Mutational analysis of a minibinder against a bacterial four-helix bundle copper-binding protein

Target, the copper-binding protein: MTLHVTSMLDTHPKGLGGLDRDRLAACIAACLECAATCTACADSCLGEDMVADMVRCIRLNADCADVCAATGAVLSRQTERDPALTRALLEACRTACKACGDECAMHGGMHEHCRVCAESCRRCEQACAELLASLG

Starting minibinder, 90 residues: NREDRRKVDRILDWFERDFSRLLRDYEREARLYGGDGYEERRDAVIRFYRVAMRAFRKLLDEYDDPDIRRRVRRSARKIRNAFYRAFGEQ

Computed backbone of the complex, before any changes:
């Protein structure tokens, strides 16, 4: 199953308001993937025998999932885009992904789901940073 | 058994490589003036150290194999020594 992010951007009747198309598409896709991966990772952490050692990991995964889901949804909308809201969400999402990625990486040796999640978080962090850098 | 030994080796190799990477990032930032980025990296190294030591305790509780236990203790010593070098000899 394939996300149609670029197709939806290319067919938008109002265009992208000057946003970099490739960076926007990559960021939307990374956010949606990261939201799903963090949601699953938080639940996987709850299932571990060492769950008491993973409390921060669970919390950051939950926060990151929510922030990424919201960011991906808002970035998918172009009509009447609020530039200040876009920037604020990207900053928040980059921050959440960095914190979650770093925490998940710490647990990646003992827990493969944390290693996988850290990869998604790092990709999303970078995508947010690159889109932010492209804003005028 | 042999599968257990390989699994534990992969776990310990992960901790050693990732701790070394995180510590190098911290030491690079320590040459700069202090700030939020410096403190965040310091705190991350400290948290990583605690996570690693708890994981090693769990591995020692889980495995009776003498070869595994020796390997775990060796990794713990490596990481502890590196941590003290960075933080304990001010």
């Amino acid at each position: 199953m394939t996300l149609h992010v670029t197709s939806m951007l290319d067919t938008h009747p109002k265009g992208l308001g000057g946003l970099d198309r490739d960076r926007l598409a990559a960021c939307i896709a990374a956010c949606l993937e990261c939201a799903a991966t963090c949601t699953a990772c938080a639940d996987s952490c709850l299932g571990e025998d060492m769950v008491a050692d993973m409390v921060r990991c669970i919390r950051l995964n939950a926060d990151c999932a929510d922030v990424c889901a919201a960011t991906g949804a808002v970035l998918s909308r172009q009509t009447e885009r609020d530039p200040a809201l876009t920037r604020a969400l990207l900053e928040a999402c980059r921050t959440a992904c960095k914190a979650c990625g770093d925490e998940c990486a710490m647990h990646g040796g003992m827990h493969e789901h944390c290693r996988v999640c850290a990869e998604s978080c790092r990709r999303c962090e970078q995508a947010c940073a690159e889109l932010l850098a492209s804003l005028g | 058994n042999r599968e257990d030994r390989r699994k534990v080796d992969r776990i310990l190799d992960w901790f050693e490589r990732d701790f070394s990477r995180l510590l190098r990032d911290y030491e690079r930032e320590a040459r700069l003036y202090g700030g939020d980025g410096y403190e965040e990296r310091r705190d991350a190294v400290i948290r990583f150290y605690r996570v690693a030591m708890r994981a090693f305790r769990k591995l020692l509780d889980e495995y009776d194999d003498p070869d595994i236990r020796r390997r775990v203790r060796r990794s713990a010593r490596k990481i502890r020594n590196a941590f003290y070098r960075a933080f304990g000899e001010q």

The site was a largely helical surface of the target, centred on the stretch from Ala105 to Met110. It combined the small residues Ala105, Gly108 and Gly109 with the larger Met106, His107 and Met110, and had charged side chains around it. The starting binder met it with Ile11, Trp14 and Phe15 from helix 1, and with Arg47, Phe48, Val51, Arg54, Ala55, Lys58 and Leu59 from helix 2.

All structures and binding outcomes were computed predictions, not measurements. Each mutant was made from, and compared with, the best design up to that point, called the incumbent.

1. Once A55F/L59M was in the sequence, predicted affinity was far lower. Ala55 and Leu59, a turn apart on binder helix 2, had both rested against target Met110, and the mutant could not be placed reliably on the target. A phenyl ring may have been too large for the space around alanine's methyl group, although the mutations were not tested separately. The starting design remained the incumbent.

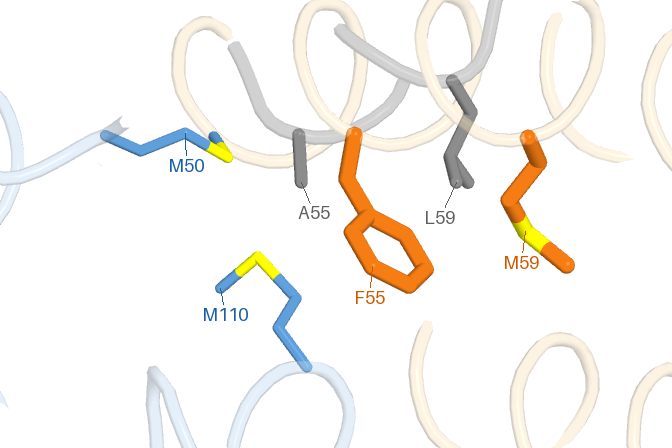
A55F/L59M beside target Met50 and Met110, with old side chains in gray, new ones in orange and target residues in blue. Dashes in these pictures mark polar contacts in a single prediction; the discussion ignores those that don't recur across predictions.

2. With W14F, predicted affinity for the target improved. Trp14 on binder helix 1 had hydrogen-bonded to the backbone of target Ala105 and lain against Gly108, Gly109 and Arg115. The smaller phenylalanine kept only the glycine contacts. Elsewhere, binder Lys58 reached target Met110 as Phe15 left it, and binder Arg21 no longer sat near target Arg122. Relief of that repulsion may have helped, but the contacts did not clearly explain the gain. W14F was carried forward.

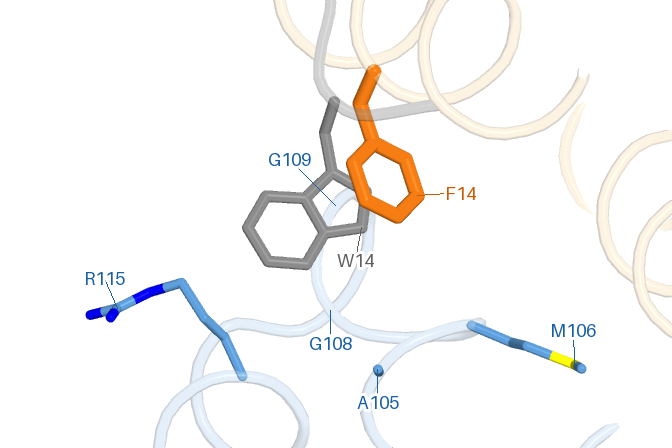
W14F with target Ala105, Met106, Gly108, Gly109 and Arg115.

3. For D18E, the prediction was much worse binding. Asp18 on binder helix 1 had made no persistent contact with the target, yet lengthening it by one methylene, with the charge unchanged, left no dependable model of the complex. The contacts offered no explanation, and the mutation was dropped.

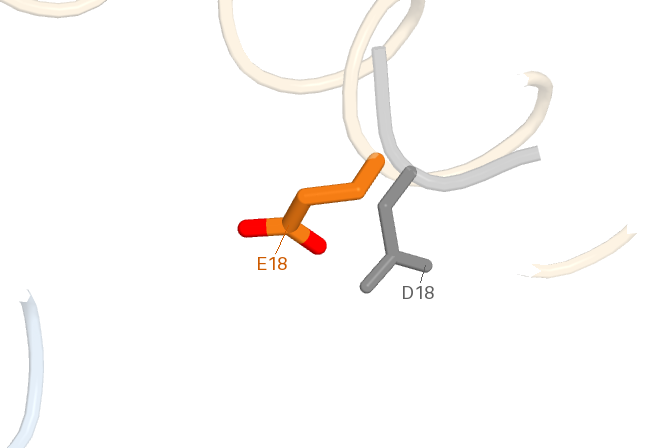
D18E, with no target residue near enough to be drawn.

4. Carrying F14Q/F48Y, the binder was predicted to bind far worse than the incumbent. Binder Phe14 had covered target Gly108 and Gly109, while Phe48 on helix 2 had touched target Met106. The mutant had no well-defined bound position. Both mutations added polarity at largely nonpolar contacts, so either could have been responsible, and neither was kept.

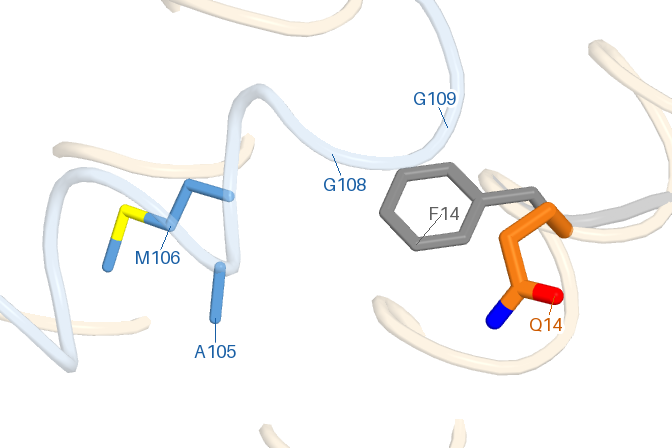
F14Q, laid onto the earlier design's pose, with target Ala105, Met106, Gly108 and Gly109.

5. The computed outcome of K58D was a large loss of binding. Lys58 on binder helix 2 had formed a salt bridge with target Asp49 and lain along Met50 and Met110. No reliable complex emerged with aspartate, which probably set a negative charge against Asp49 and also lacked lysine's long hydrocarbon stem. Lys58 was retained.

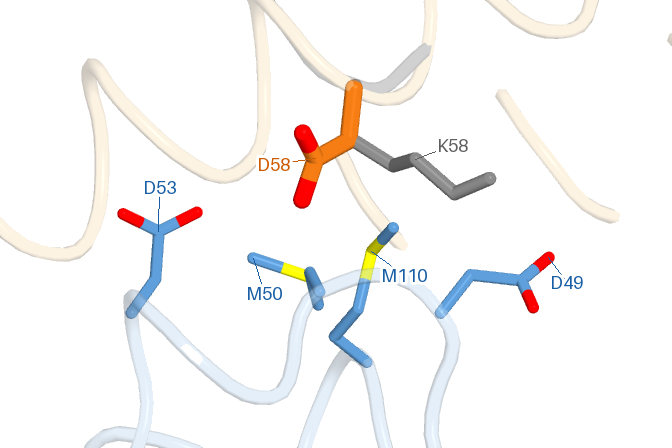
K58D, laid onto the earlier design's pose, with target Asp49, Met50, Asp53 and Met110.

6. After R47K, the binder was expected to hold the target far more loosely than the incumbent did. Arg47 on binder helix 2 had paired with target Glu103 and leaned on Met106 and the like-charged Arg56. Lysine preserved the charge, but the mutant's placement became uncertain, suggesting that the reach and hydrogen bonding of the flat guanidinium group mattered. Arg47 stayed.

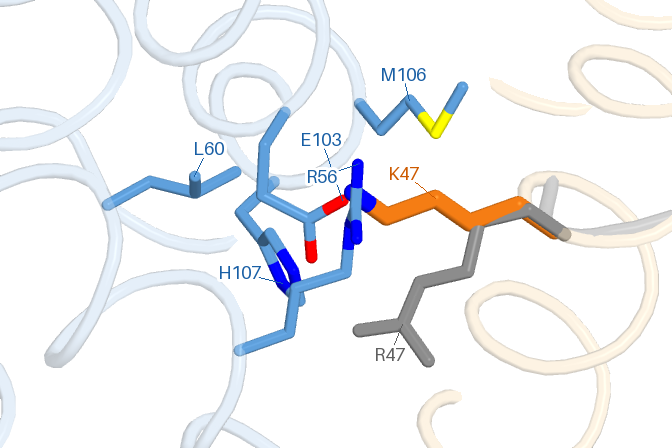
R47K, laid onto the earlier design's pose, with target Arg56, Glu103, Met106 and His107.

7. With V51F in place, predicted affinity was much lower. Val51, amid the contacting face of binder helix 2, had sat against target His107. The phenylalanine mutant yielded no convincing complex, plausibly because the ring held the helix away from a surface that valine fitted closely. It was discarded.

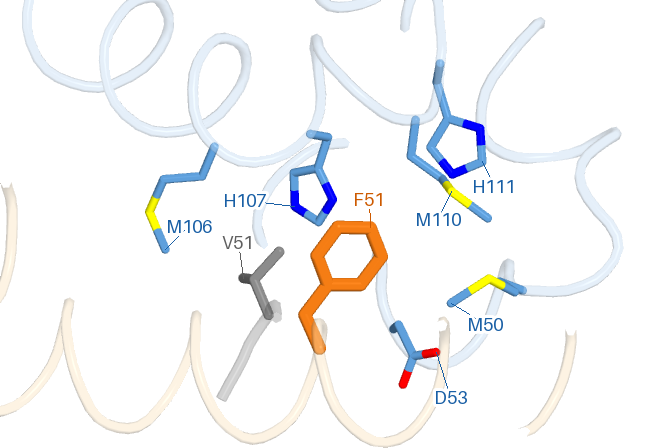
V51F with target Met50, Asp53, Met106, His107, Met110 and His111.

8. With F14W/F19N, modelled affinity improved. The restored Trp14 regained its hydrogen bond to the target Ala105 backbone and covered Ala105, Gly108, Gly109 and Arg115. Binder Ile11, Phe15 and Asp18 picked up target Gly109, Met110 and Ala105, respectively, while binder Lys58 lost its contacts. Position 19 on helix 1 had no lasting target contact as either residue. However, this mutant differed from the starting design only by F19N and had surpassed W14F, which pointed to an indirect benefit of Asn19, perhaps on how helix 1 sat. It became the incumbent.

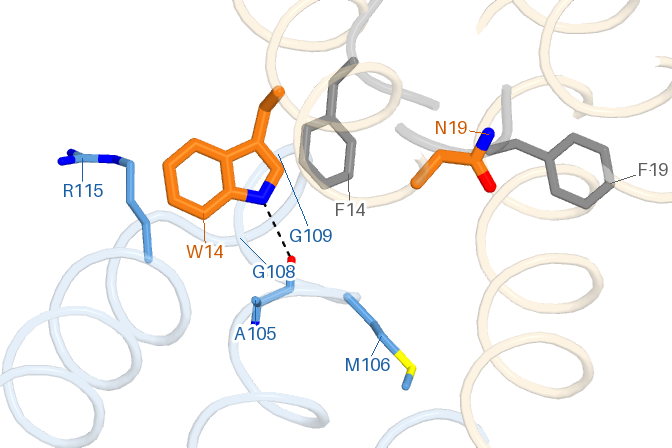
F14W/F19N with target Ala105, Met106, Gly108, Gly109 and Arg115.

9. For R54H/A55V, much worse binding was predicted. On binder helix 2, Arg54 had formed a salt bridge with target Asp53, and Ala55 had abutted target Met110. The mutant could not be positioned with any certainty. The shorter, mostly neutral histidine may have forfeited the ion pair, or the branched valine may have crowded Met110. Neither mutation was kept.

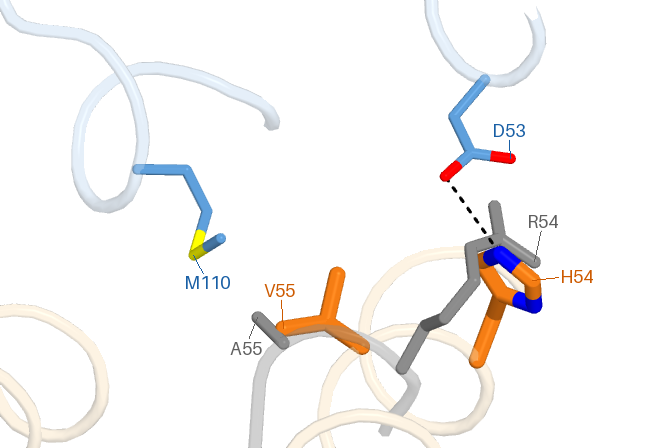
R54H/A55V with target Asp53 and Met110.

10. Carrying D18E/L22F, the binder was predicted to bind better than the incumbent. On helix 1, Leu22 had only grazed target Asp102 and Met106, whereas Phe22 settled against both. Binder Glu18 kept the contact with target Ala105 and reached Arg122 to form a salt bridge. Binder Arg41 also replaced Arg21 as the ionic partner of target Asp102. Fuller packing and the longer acid could both have contributed, although D18E alone had fared badly in the earlier background of mutant 3. Both mutations were carried forward.

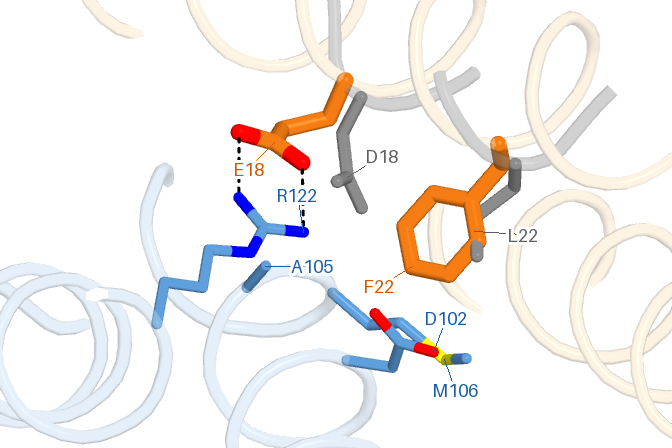
D18E/L22F with target Asp102, Ala105, Met106 and Arg122.

11. The predicted outcome of R41Y/L59I was a large loss of binding. On binder helix 2, Tyr41 lay against target Lys98 but could not reproduce arginine's salt bridge with Asp102. Ile59 lost leucine's contact with target Met110, which binder Phe15 also left. Losses at either end of the interface could have accounted for the result, and the incumbent stood.

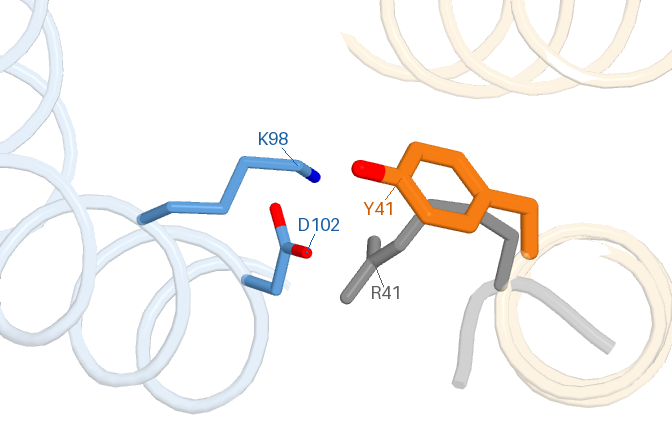
R41Y with target Lys98 and Asp102.

12. After A44M, the modelled hold on the target was far looser than the incumbent's. Ala44 on binder helix 2 had scarcely reached target Met106. Methionine contacted both Asp102 and Met106, but binder Val51 lost target Met106, and binder Ile11 and Leu59 lost target Met110. The added bulk appeared to act as a wedge, gaining local contact at the expense of packing farther along. Ala44 was retained.

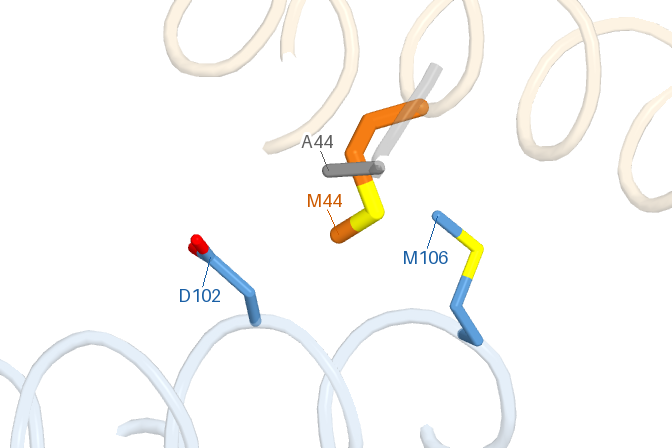
A44M with target Asp102 and Met106.

13. Once A55T/D67V was introduced, predicted affinity was lower. Binder Thr55 still touched target Met110, but binder Phe15 and Leu59 no longer did. Position 67 on helix 3 had no consistent target contact before or after. The branched threonine may have disturbed the cluster around Met110, though an indirect effect of Val67 could not be excluded. The mutant was set aside.

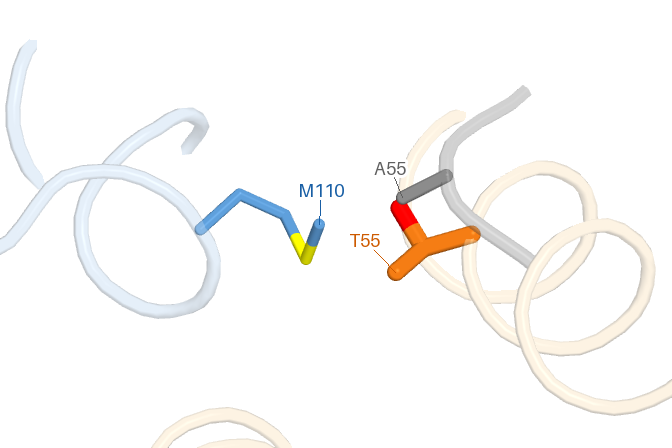
A55T with target Met110.

14. With I11L, computed affinity worsened. Ile11 on binder helix 1 had rested on target Gly109 and Met110, whereas leucine met Arg115 instead. Binder Trp14 lost its backbone hydrogen bond and its contact with target Gly109, and binder Phe15 left Met110. New contacts from Trp14 and Arg17 to target Glu119 did not compensate. Moving the side chain's branch point seemed enough to shift helix 1, and Ile11 was kept.

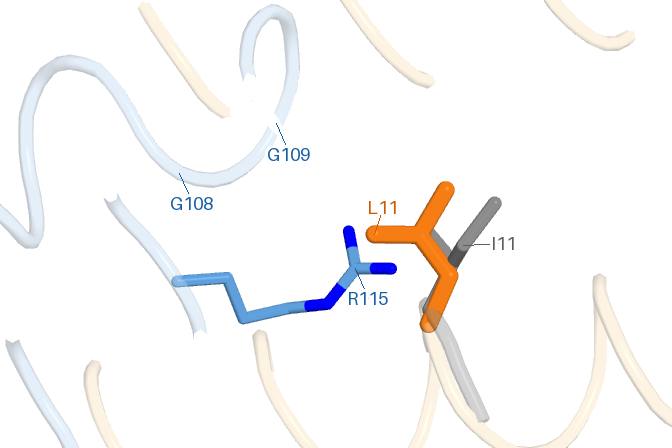
I11L, with the old binder laid onto the new pose, beside target Gly108, Gly109 and Arg115.

15. For I11L/R54A, the prediction was worse binding. Leu11 produced the same rearrangement as it had alone. Binder Arg54 by now made only marginal contact with target Asp53, and alanine removed it. The resemblance to mutant 14 suggested that I11L caused most of the loss and that Arg54 mattered little in this background. The incumbent was unchanged.

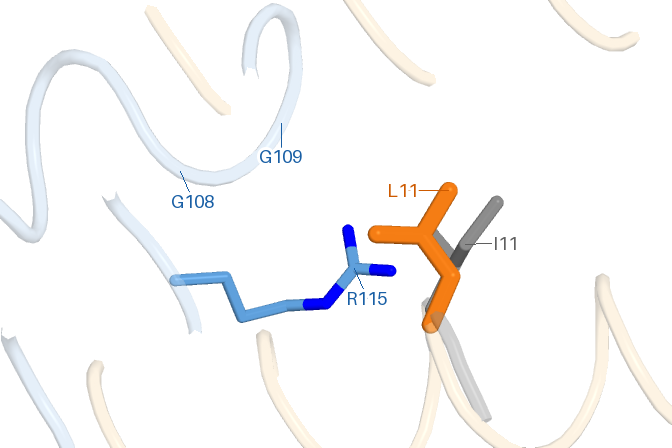
I11L in the double mutant, with the old binder laid onto the new pose, beside target Gly108, Gly109 and Arg115.

16. Carrying A30V/A55T, the binder was expected to bind worse than the incumbent. Position 30 on helix 1 did not engage the target as alanine or valine. Binder Thr55 again touched target Met110 while Phe15 and Leu59 lost it. The recurrence with a different partner mutation implicated threonine, although A55T was never tested alone. Neither mutation was adopted.

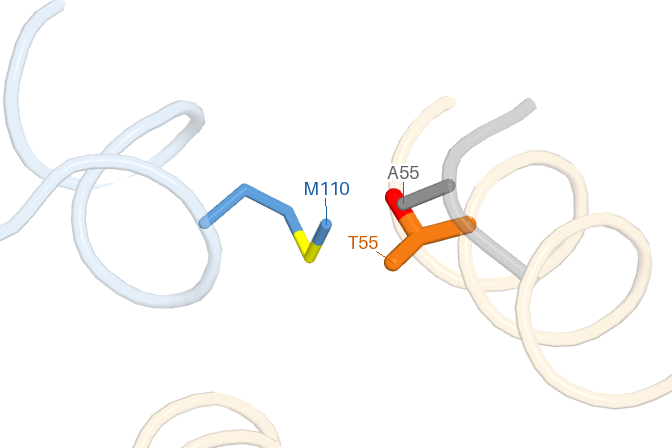
A55T beside target Met110.

17. The modelled outcome of F22G was a large loss of binding. Removing the ring from binder helix 1 abolished its contacts with target Asp102 and Met106, and the salt bridge from binder Asp25 to target Lys98 also disappeared. Lost packing was the likely cause, perhaps compounded by glycine's tendency to destabilize helices. Phe22 was retained.

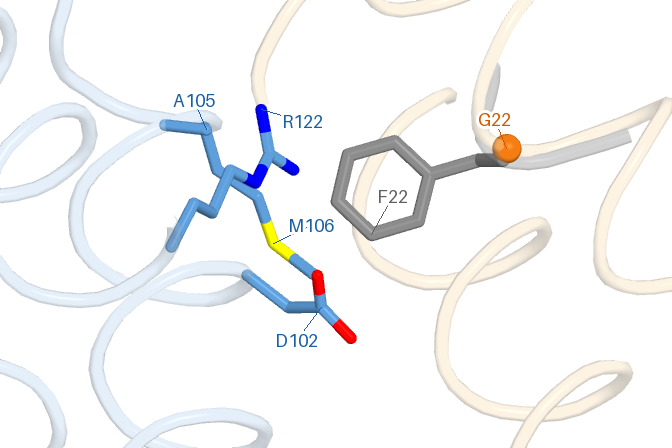
F22G with target Asp102, Ala105, Met106 and Arg122.

18. After F22M, the binder was predicted to hold the target more loosely than the incumbent did. Met22 still reached target Asp102 and Met106, but binder Arg41 lost its salt bridge with Asp102. The penalty was smaller than with glycine, suggesting that a flexible hydrophobic chain could partly replace the rigid ring. The mutation was not kept.

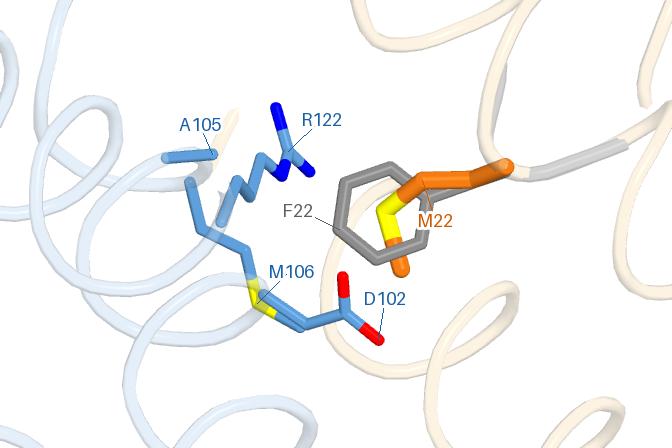
F22M with target Asp102, Ala105, Met106 and Arg122.

The best design overall was mutant 10, which differed from the start by D18E/F19N/L22F. Its predicted binding was far better than that of the starting design, and its interface was modelled with confidence.

Final sequence: NREDRRKVDRILDWFERENSRFLRDYEREARLYGGDGYEERRDAVIRFYRVAMRAFRKLLDEYDDPDIRRRVRRSARKIRNAFYRAFGEQ

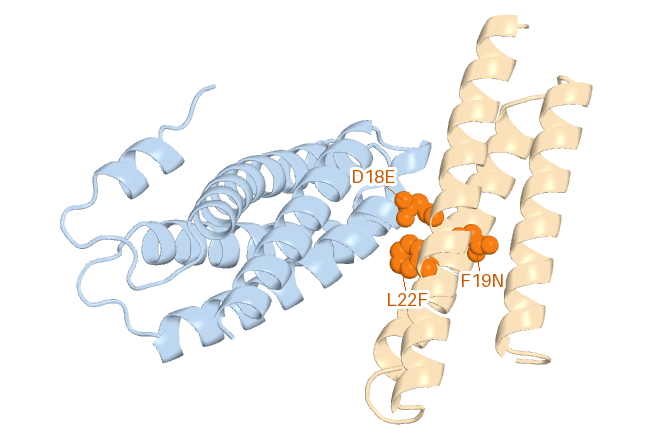
The final complex, with the target in pale blue, the binder in pale orange and side chains that differ from the start as orange spheres.

The predictions favored a binder that fitted closely around target Met106 and Met110. Binder Phe22, Arg47, Phe48 and Val51 surrounded Met106, with phenylalanine the best residue tried at 22. Binder Ile11, Phe15, Ala55 and Leu59 enclosed Met110, where shape appeared to matter as much as hydrophobicity: isoleucine was preferred to leucine at 11, and every mutant with a larger residue at 55 fared worse. An aromatic ring at binder position 14 suited the flat surface of target Gly108 and Gly109. Phenylalanine was preferred in the starting background, while the best design used tryptophan, with its hydrogen bond to the Ala105 backbone, alongside the non-contacting Asn19.

Around this core, the predictions favored complementary charges, pairing binder Glu18, Asp25, Arg41 and Arg47 with target Arg122, Lys98, Asp102 and Glu103, respectively. Glu18 was accepted only in the later background, together with Phe22. They disfavored lysine in place of arginine at binder position 47, aspartate at 58, loss of the ring at 22, and added bulk at 44, 51 or 55, where helix 2 appeared to need compact side chains to lie close to the target.